Side-chain changes in a minibinder for bacterial single-stranded DNA-binding protein

The target was bacterial single-stranded DNA-binding protein: MTLNKMMIIGNLGADPELRYTPSGKAVTNLRVAVNHNFKGADGEWQKETQWFNVEVWDQAAERAAEQLRKGNKVYAEGRLRTREWEGQDGQKRTSVEIRADRVQSLERREPGEGFGGGGMTDVPMETGAPAARPQAAASRPASGDEPFVDVDDIPF

The starting binder was: ESSEEERRKRLKELMKMFKNNRYNSMKVLKELAGYPGVSREFFNSAMRSFFETQKEYMEEIKELAKELQ

Modelled complex:
Amino acid sequence: MTLNKMMIIGNLGADPELRYTPSGKAVTNLRVAVNHNFKGADGEWQKETQWFNVEVWDQAAERAAEQLRKGNKVYAEGRLRTREWEGQDGQKRTSVEIRADRVQSLERREPGEGFGGGGMTDVPMETGAPAARPQAAASRPASGDEPFVDVDDIPF
Amino acid sequence: ESSEEERRKRLKELMKMFKNNRYNSMKVLKELAGYPGVSREFFNSAMRSFFETQKEYMEEIKELAKELQ
């Protein structure tokens, strides 16, 4: 079941925490802050920050720990999980976790400006990488923030 | 009576989850498209992941709707 798949964009609240399991597998945790705006009951815009623990495994974990730093903007996607746990003070806490399938640095810089290579996780870019981009007809949603499709208009 | 009502409530909740996931994903994809360092290949891959998730929601909704028949 993959209905818990989620994608986020946010900023790192701390440097990546790389560690290794007893079996020697690399794991990096990224604490990602995601802000979103919504209209409150009074009609005023409100801001809410949601924190995610993004768990990255294996070679991607090592790359993330090497390339990302506190404050960096990242894209992450993966399977969402909430965990409840109890602190030593007896308080119940909830953590929102993503087991990452993909993580990409979104830090702003010009290609080739000062430092080559991006924070891409799919393709190594150390040698003559192709610059060609696939041609795609972009479809854009209608104007406004929200989709116009209502739940009653679900296609079958 | 209550069994059918429970299934209808579950279907309505699943449809709401679908709508919310689509809305959030579209917002993220719109923002992602605006970053100059994001390759078209990476963006297209994110779009494919989005469509796969939409398809899975629709399949779950269809299955639950069949149970109401």

None of these binders was made or assayed, so all structures and binding effects are predictions.

The first step put histidine in place of Lys19, phenylalanine in place of Tyr23 and proline in place of Glu56 in the binder. Predicted affinity was far lower than for the starting design, which remained the baseline. Position 19 lost contact with target Val151, and Phe23 only grazed target Phe148. Pro56 traded a hydrogen bond to target Thr2 for contact with Met1, and probably distorted the binder's second helix.

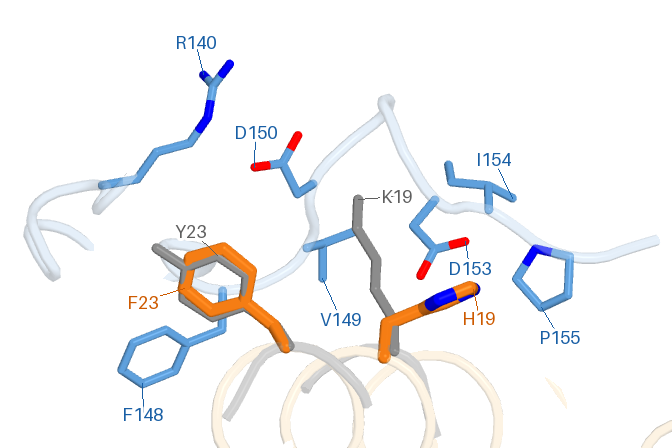
Phenylalanine replacing Tyr23 and histidine replacing Lys19 near target Phe148 and Asp153, with old side chains gray, new ones orange and target residues blue. Each close-up shows one of several predicted models, with close polar atoms joined by dashes; only those that persist from model to model count as bonds in the text.

Phenylalanine in place of both Arg40 and Asn44, with tyrosine in place of Thr53, gave a much poorer predicted binder. Neither phenylalanine engaged the target. Tyr53 hydrogen-bonded to the target backbone at Asn4 and Lys5, but binder Glu56 and Tyr57 lost their bonds to target Thr2 and Leu3. The bulky ring may have displaced the target's N-terminal segment.

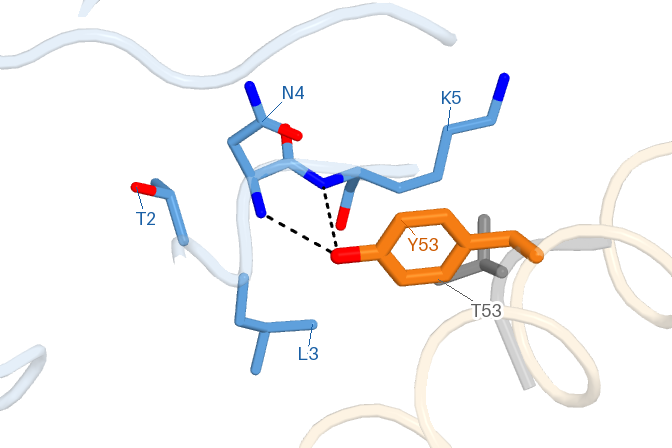
Tyrosine replacing Thr53, beside target Thr2 through Lys5.

With glutamine in place of Arg40, isoleucine in place of Phe42 and tyrosine in place of Glu56, the design was far less likely to bind, by the model. It could not be placed reliably on the target. Phe42 had rested against target Tyr75, Arg102 and Gln104, so losing its ring is one possible cause.

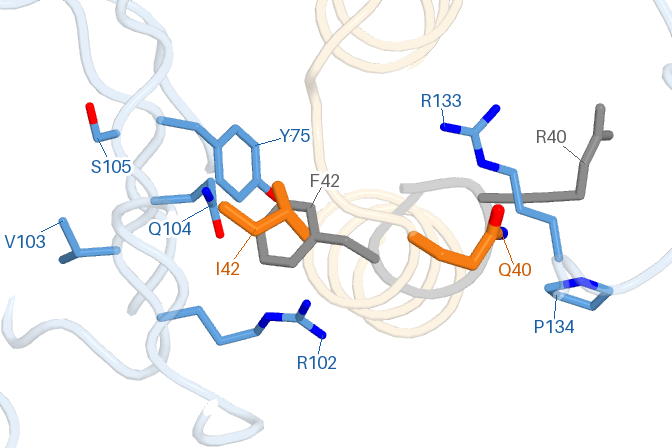
Isoleucine replacing Phe42 and glutamine replacing Arg40, overlaid near target Tyr75, Arg102 and Gln104.

The next step tried tyrosine in place of both Ser25 and Glu31, and glutamine in place of Phe42. It was far inferior by the score, and its binding geometry was uncertain. Besides removing the same ring, it added bulk beside target Met7 and Ile9, where room may have been limited.

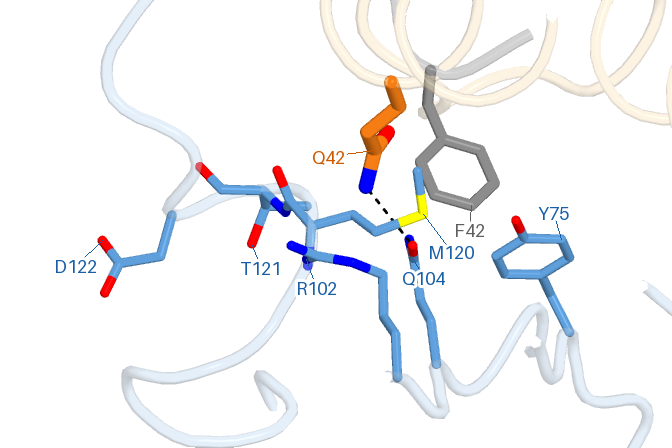
Glutamine replacing Phe42, near target Tyr75, Arg102 and Gln104.

Glutamine in place of Lys30, glutamate in place of Ala46 and tyrosine in place of Phe50 lowered predicted affinity sharply. No dependable complex emerged. Ala46 had sat close to target Met7, Tyr75, Glu77 and Arg102, so a glutamate there might have been both crowded and repelled by Glu77.

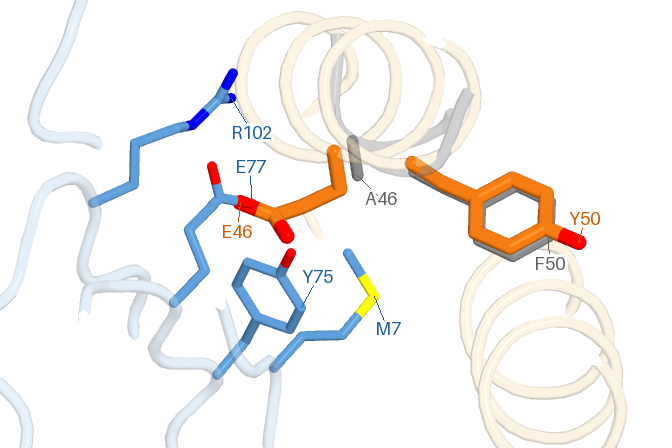
Glutamate replacing Ala46 and tyrosine replacing Phe50, overlaid near target Met7, Tyr75, Glu77 and Arg102.

Threonine in place of Gly37 and glutamine in place of Ser45 made a better predicted binder, which became the baseline. Where glycine had made no lasting contact, Thr37 in the binder's loop hydrogen-bonded to the backbone of target Leu106 and leaned on Arg108. The longer Gln45 kept serine's hydrogen bond to target Arg102 and also lay against that residue. Either change could have supplied the gain.

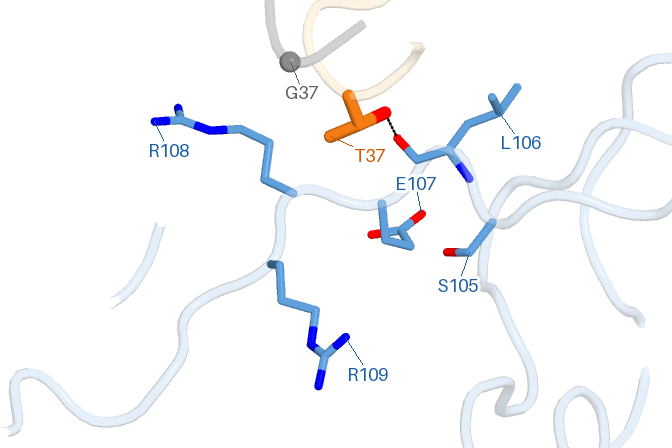
Threonine replacing Gly37, beside target Leu106 and Arg108.

With phenylalanine in place of Asn21, serine in place of Ala46 and glutamate in place of Ala65, predicted affinity was higher, and all three were carried forward. Ser46 turned light contact into hydrogen bonds with target Tyr75, Glu77 and Arg102, suggesting that a small hydroxyl suited this polar cluster. Phe21 rested against target Lys5 instead of bonding to its backbone, while Glu65 stayed off the interface.

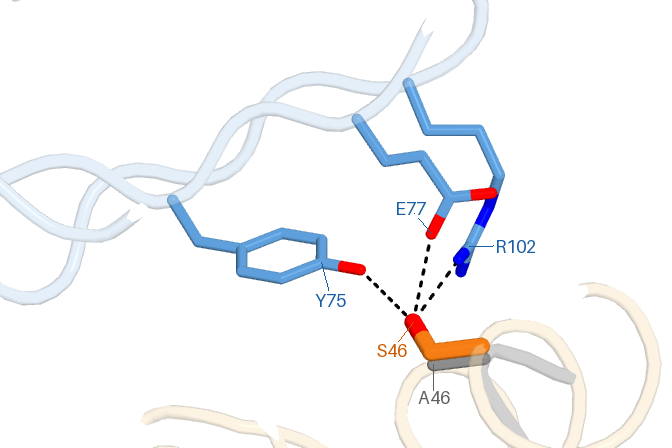
Serine replacing Ala46, among target Tyr75, Glu77 and Arg102.

Threonine in place of Met26 and tryptophan in place of Gln54 left predicted affinity about the same, and the baseline stood. Position 26 gave up contact with target Val151, and position 54 no longer brushed target Ile154 and Pro155. These contacts with the target's tail apparently mattered little.

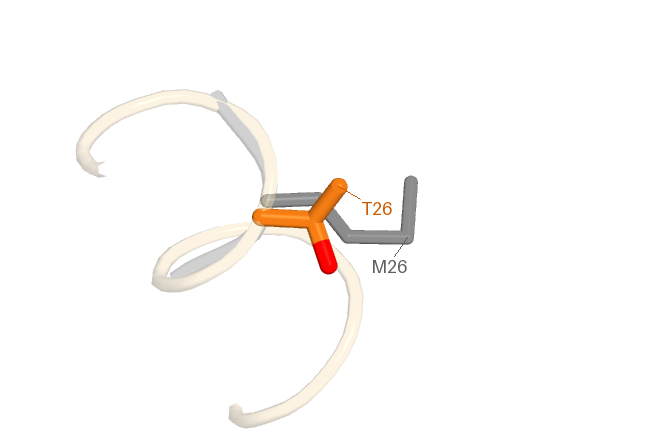
Threonine replacing Met26, with no target residue near enough to show.

Arginine in place of Glu52, valine in place of Thr53 and asparagine in place of Glu56 proved superior by the score and formed the new baseline. Val53 kept contact with target Lys5 and added Leu3, a natural partner for a nonpolar side chain. Asn56 lay against target Met1 and, like the glutamate, hydrogen-bonded to Thr2, now through its backbone. Arg52 found no partner, and binder Ser49 now bonded to target Lys5 rather than Glu77.

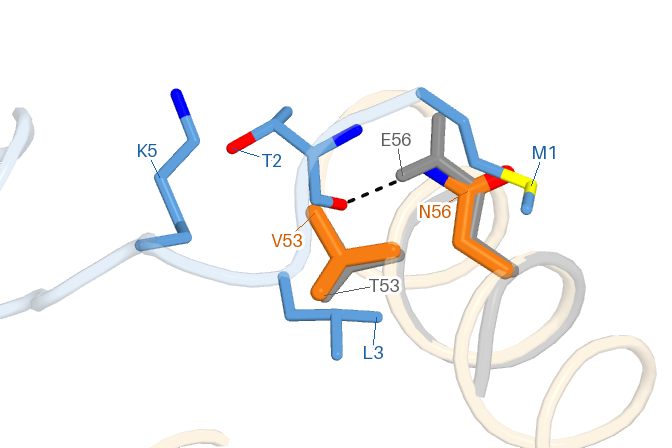
Valine replacing Thr53 and asparagine replacing Glu56, beside target Met1, Thr2, Leu3 and Lys5.

Tryptophan in place of Ser49 and lysine in place of Tyr57 produced a far poorer predicted binder. Trp49 spread across target Lys5, Met6, Met7 and Glu77 but lacked serine's hydrogen bond to Lys5. Lys57 still touched target Leu3, yet binder positions 56 and 57 both lost their bonds to the target backbone. The added surface seemingly could not make up for these losses.

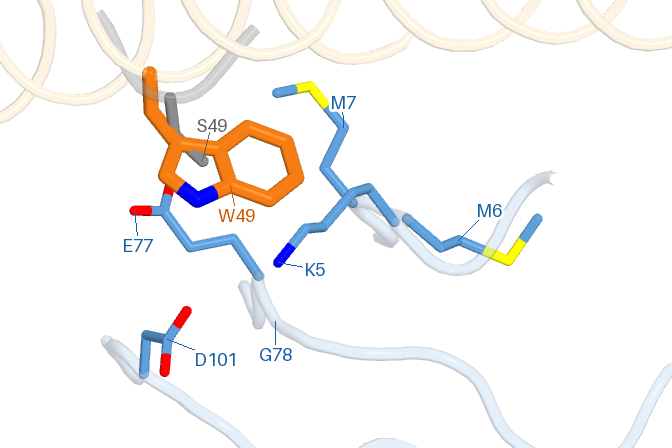
Tryptophan replacing Ser49, near target Lys5, Met6, Met7 and Glu77.

Aspartate in place of Ser49 and glutamine in place of Glu60 came out roughly level by the score and were not kept. Asp49 exchanged the bond to target Lys5 for a salt bridge with Arg102, but sat near the target's like-charged Glu77. Gln60 settled against target Leu3, while binder Gln45 lost its hydrogen bond to target Arg102. Gains and costs may have cancelled.

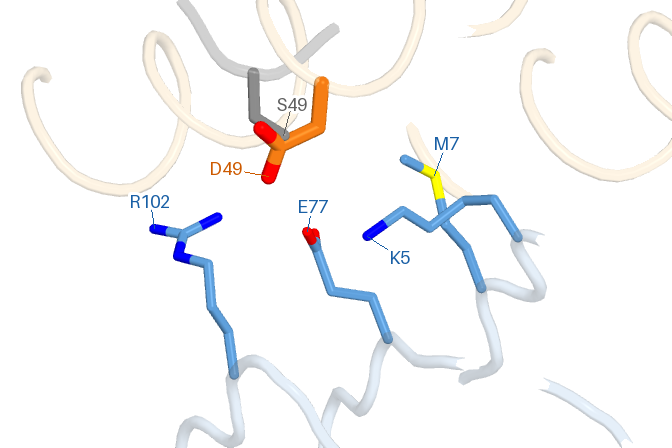
Aspartate replacing Ser49, near target Lys5, Glu77 and Arg102.

Leucine in place of Val28, methionine in place of Lys30 and valine in place of Thr37 made binding less likely, by the model. Leu28 touched the same target residues as before. Met30 lost lysine's salt bridge to target Asp152 and its contact with Val151. Val37, having no hydroxyl, touched target Leu106 without bonding to it. The missing polar interactions offer a plausible explanation.

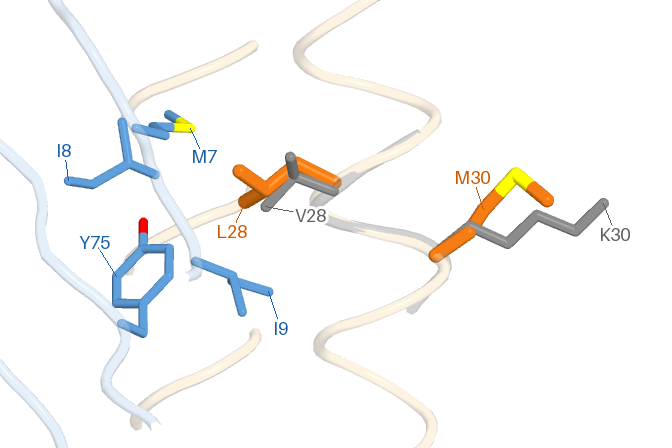
Leucine replacing Val28 and methionine replacing Lys30, with target Met7, Ile8, Ile9 and Tyr75.

After valine went in place of Phe21, proline in place of Tyr23 and serine in place of Glu31, predicted affinity was much lower. The shorter Val21 and Ser31 scarcely reached target Lys5 and Ile9, which their predecessors had rested against. Position 23 stayed off the interface, but proline may have disrupted the binder's first helix.

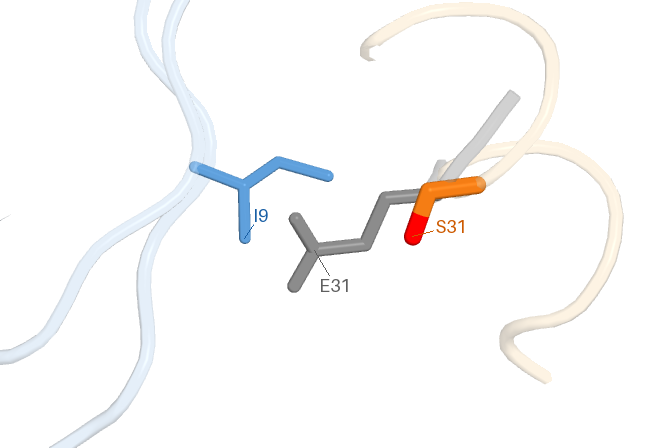
Serine replacing Glu31, beside target Ile9.

A step with glutamine in place of Asn20, glutamate in place of Tyr23 and proline in place of Thr37 was far inferior by the score. Positions 20 and 23 had no stable target contact before or after. Pro37 touched target Leu106 but could not donate threonine's hydrogen bond, and may also have constrained the binder's loop.

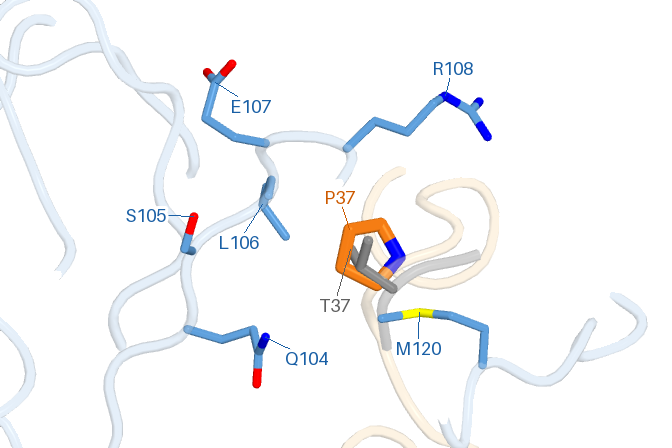
Proline replacing Thr37, near target Leu106 and Arg108.

Glutamate in place of Tyr23 and proline in place of Thr37 were then combined with glycine in place of Lys30, giving a much poorer predicted binder. Its position on the target was unresolved. The side chains that had bonded to target Asp152 and Leu106 were both gone, and glycine could have loosened the first helix.

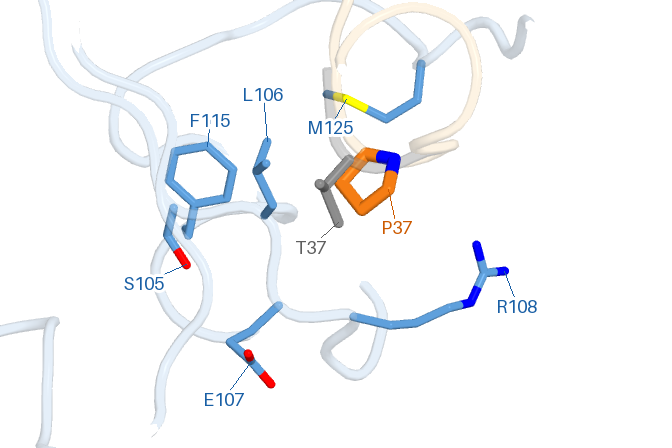
Proline replacing Thr37, overlaid near target Ser105 through Arg108.

Glutamate in place of Lys27, tryptophan in place of Tyr35 and glutamine in place of Glu60 left the design far less likely to bind, by the model. There was no trustworthy complex to inspect. Tyr35 had lain against target Lys73 and Leu106, where a larger ring may have fitted poorly, though the charge reversal at binder position 27 could also have contributed.

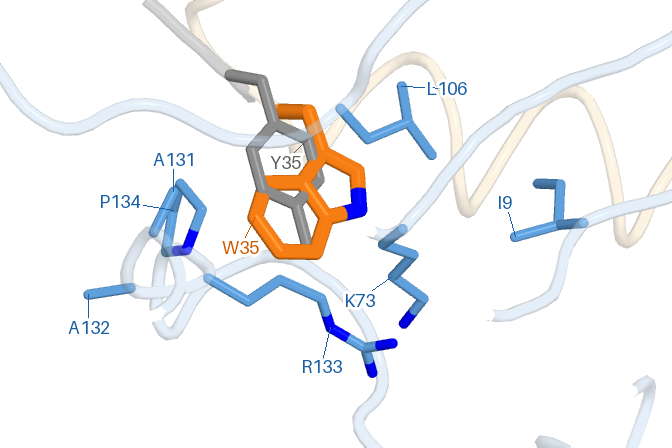
Tryptophan replacing Tyr35, near target Ile9, Lys73 and Leu106.

With leucine in place of Met26 and tyrosine in place of Leu32, predicted affinity was essentially unchanged, so the baseline stayed. Position 26 remained out of contact. Tyr32 kept leucine's contact with target Tyr75, left Ile9, reached Leu106 and hydrogen-bonded to Arg102 and Gln104. Binder Phe42 meanwhile lost its hold on target Tyr75 and Arg102, suggesting that the two binder rings competed for one surface.

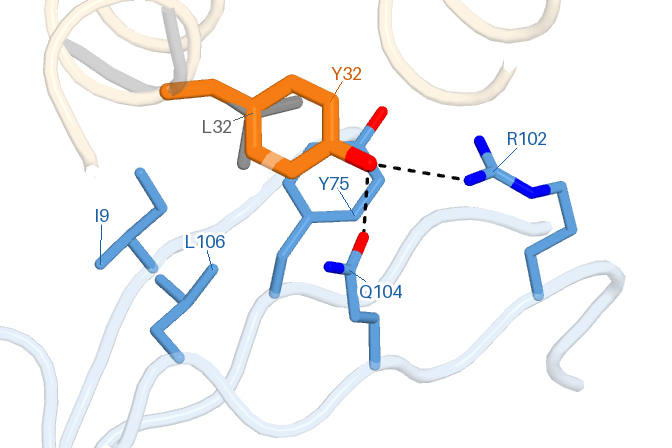
Tyrosine replacing Leu32, among target Ile9, Tyr75, Arg102, Gln104 and Leu106.

Glutamate in place of Tyr23, lysine in place of Gly34 and glutamate in place of Gln45 gave far lower predicted affinity. The backbone of Lys34 gained a hydrogen bond to target Arg108. Glu45 still touched target Arg102 but lost the hydrogen bond despite its complementary charge. The binder also moved, drawing its Phe21 off target Lys5 and its Val28 off target Ile8 and Ile9, which may explain the drop.

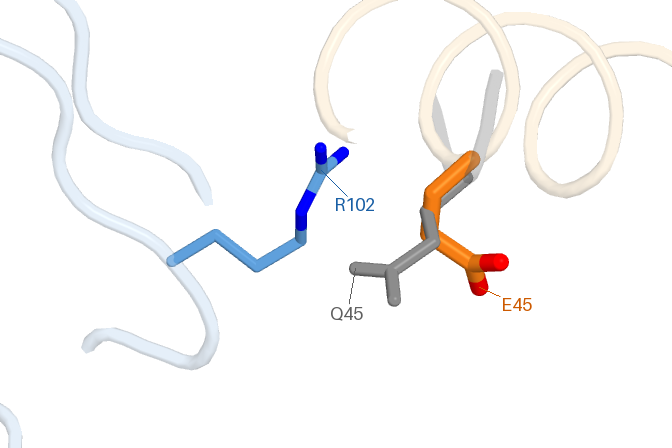
Glutamate replacing Gln45, beside target Arg102.

The best design overall, a far better predicted binder than the start, carried Phe21, Thr37, Gln45, Ser46, Arg52, Val53, Asn56 and Glu65: ESSEEERRKRLKELMKMFKNFRYNSMKVLKELAGYPTVSREFFNQSMRSFFRVQKNYMEEIKELEKELQ

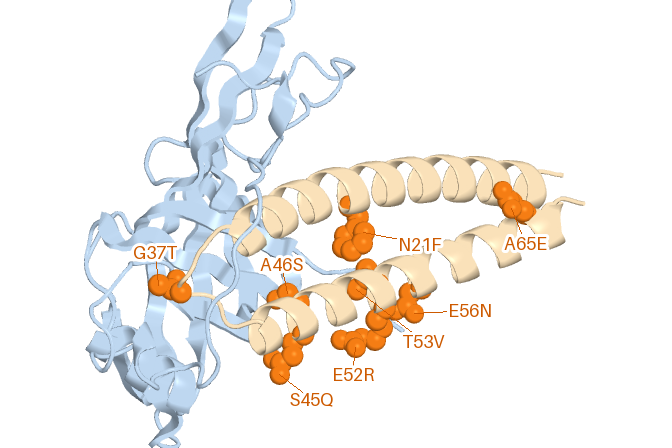
The final complex, with the target pale blue, the binder pale orange and side chains differing from the start as orange spheres.

The predictions favor a binder that covers the target's strands at Met7, Ile9 and Tyr75 with nonpolar side chains, here Val28, Leu29 and Leu32, flanked by the long Glu31 and aromatic Phe21, Tyr35 and Phe42. Around this patch they favor specific polar partners: threonine at 37 for the backbone of target Leu106, glutamine at 45 for target Arg102, serine at 46 for target Tyr75, Glu77 and Arg102, and lysine at 30 for target Asp152. The target's N-terminal segment appears best served by a small polar residue at binder position 49, a compact nonpolar one at 53, and Asn56 and Tyr57 bonding to its backbone.

The predictions argue against proline in the helices or at 37, large rings at 49 or 53, glutamate at 46, and removing Phe42. Every design that replaced binder Tyr23 also fared much worse, which its sparse contacts do not explain. Because changes always came in groups, these preferences for individual positions remain inferences.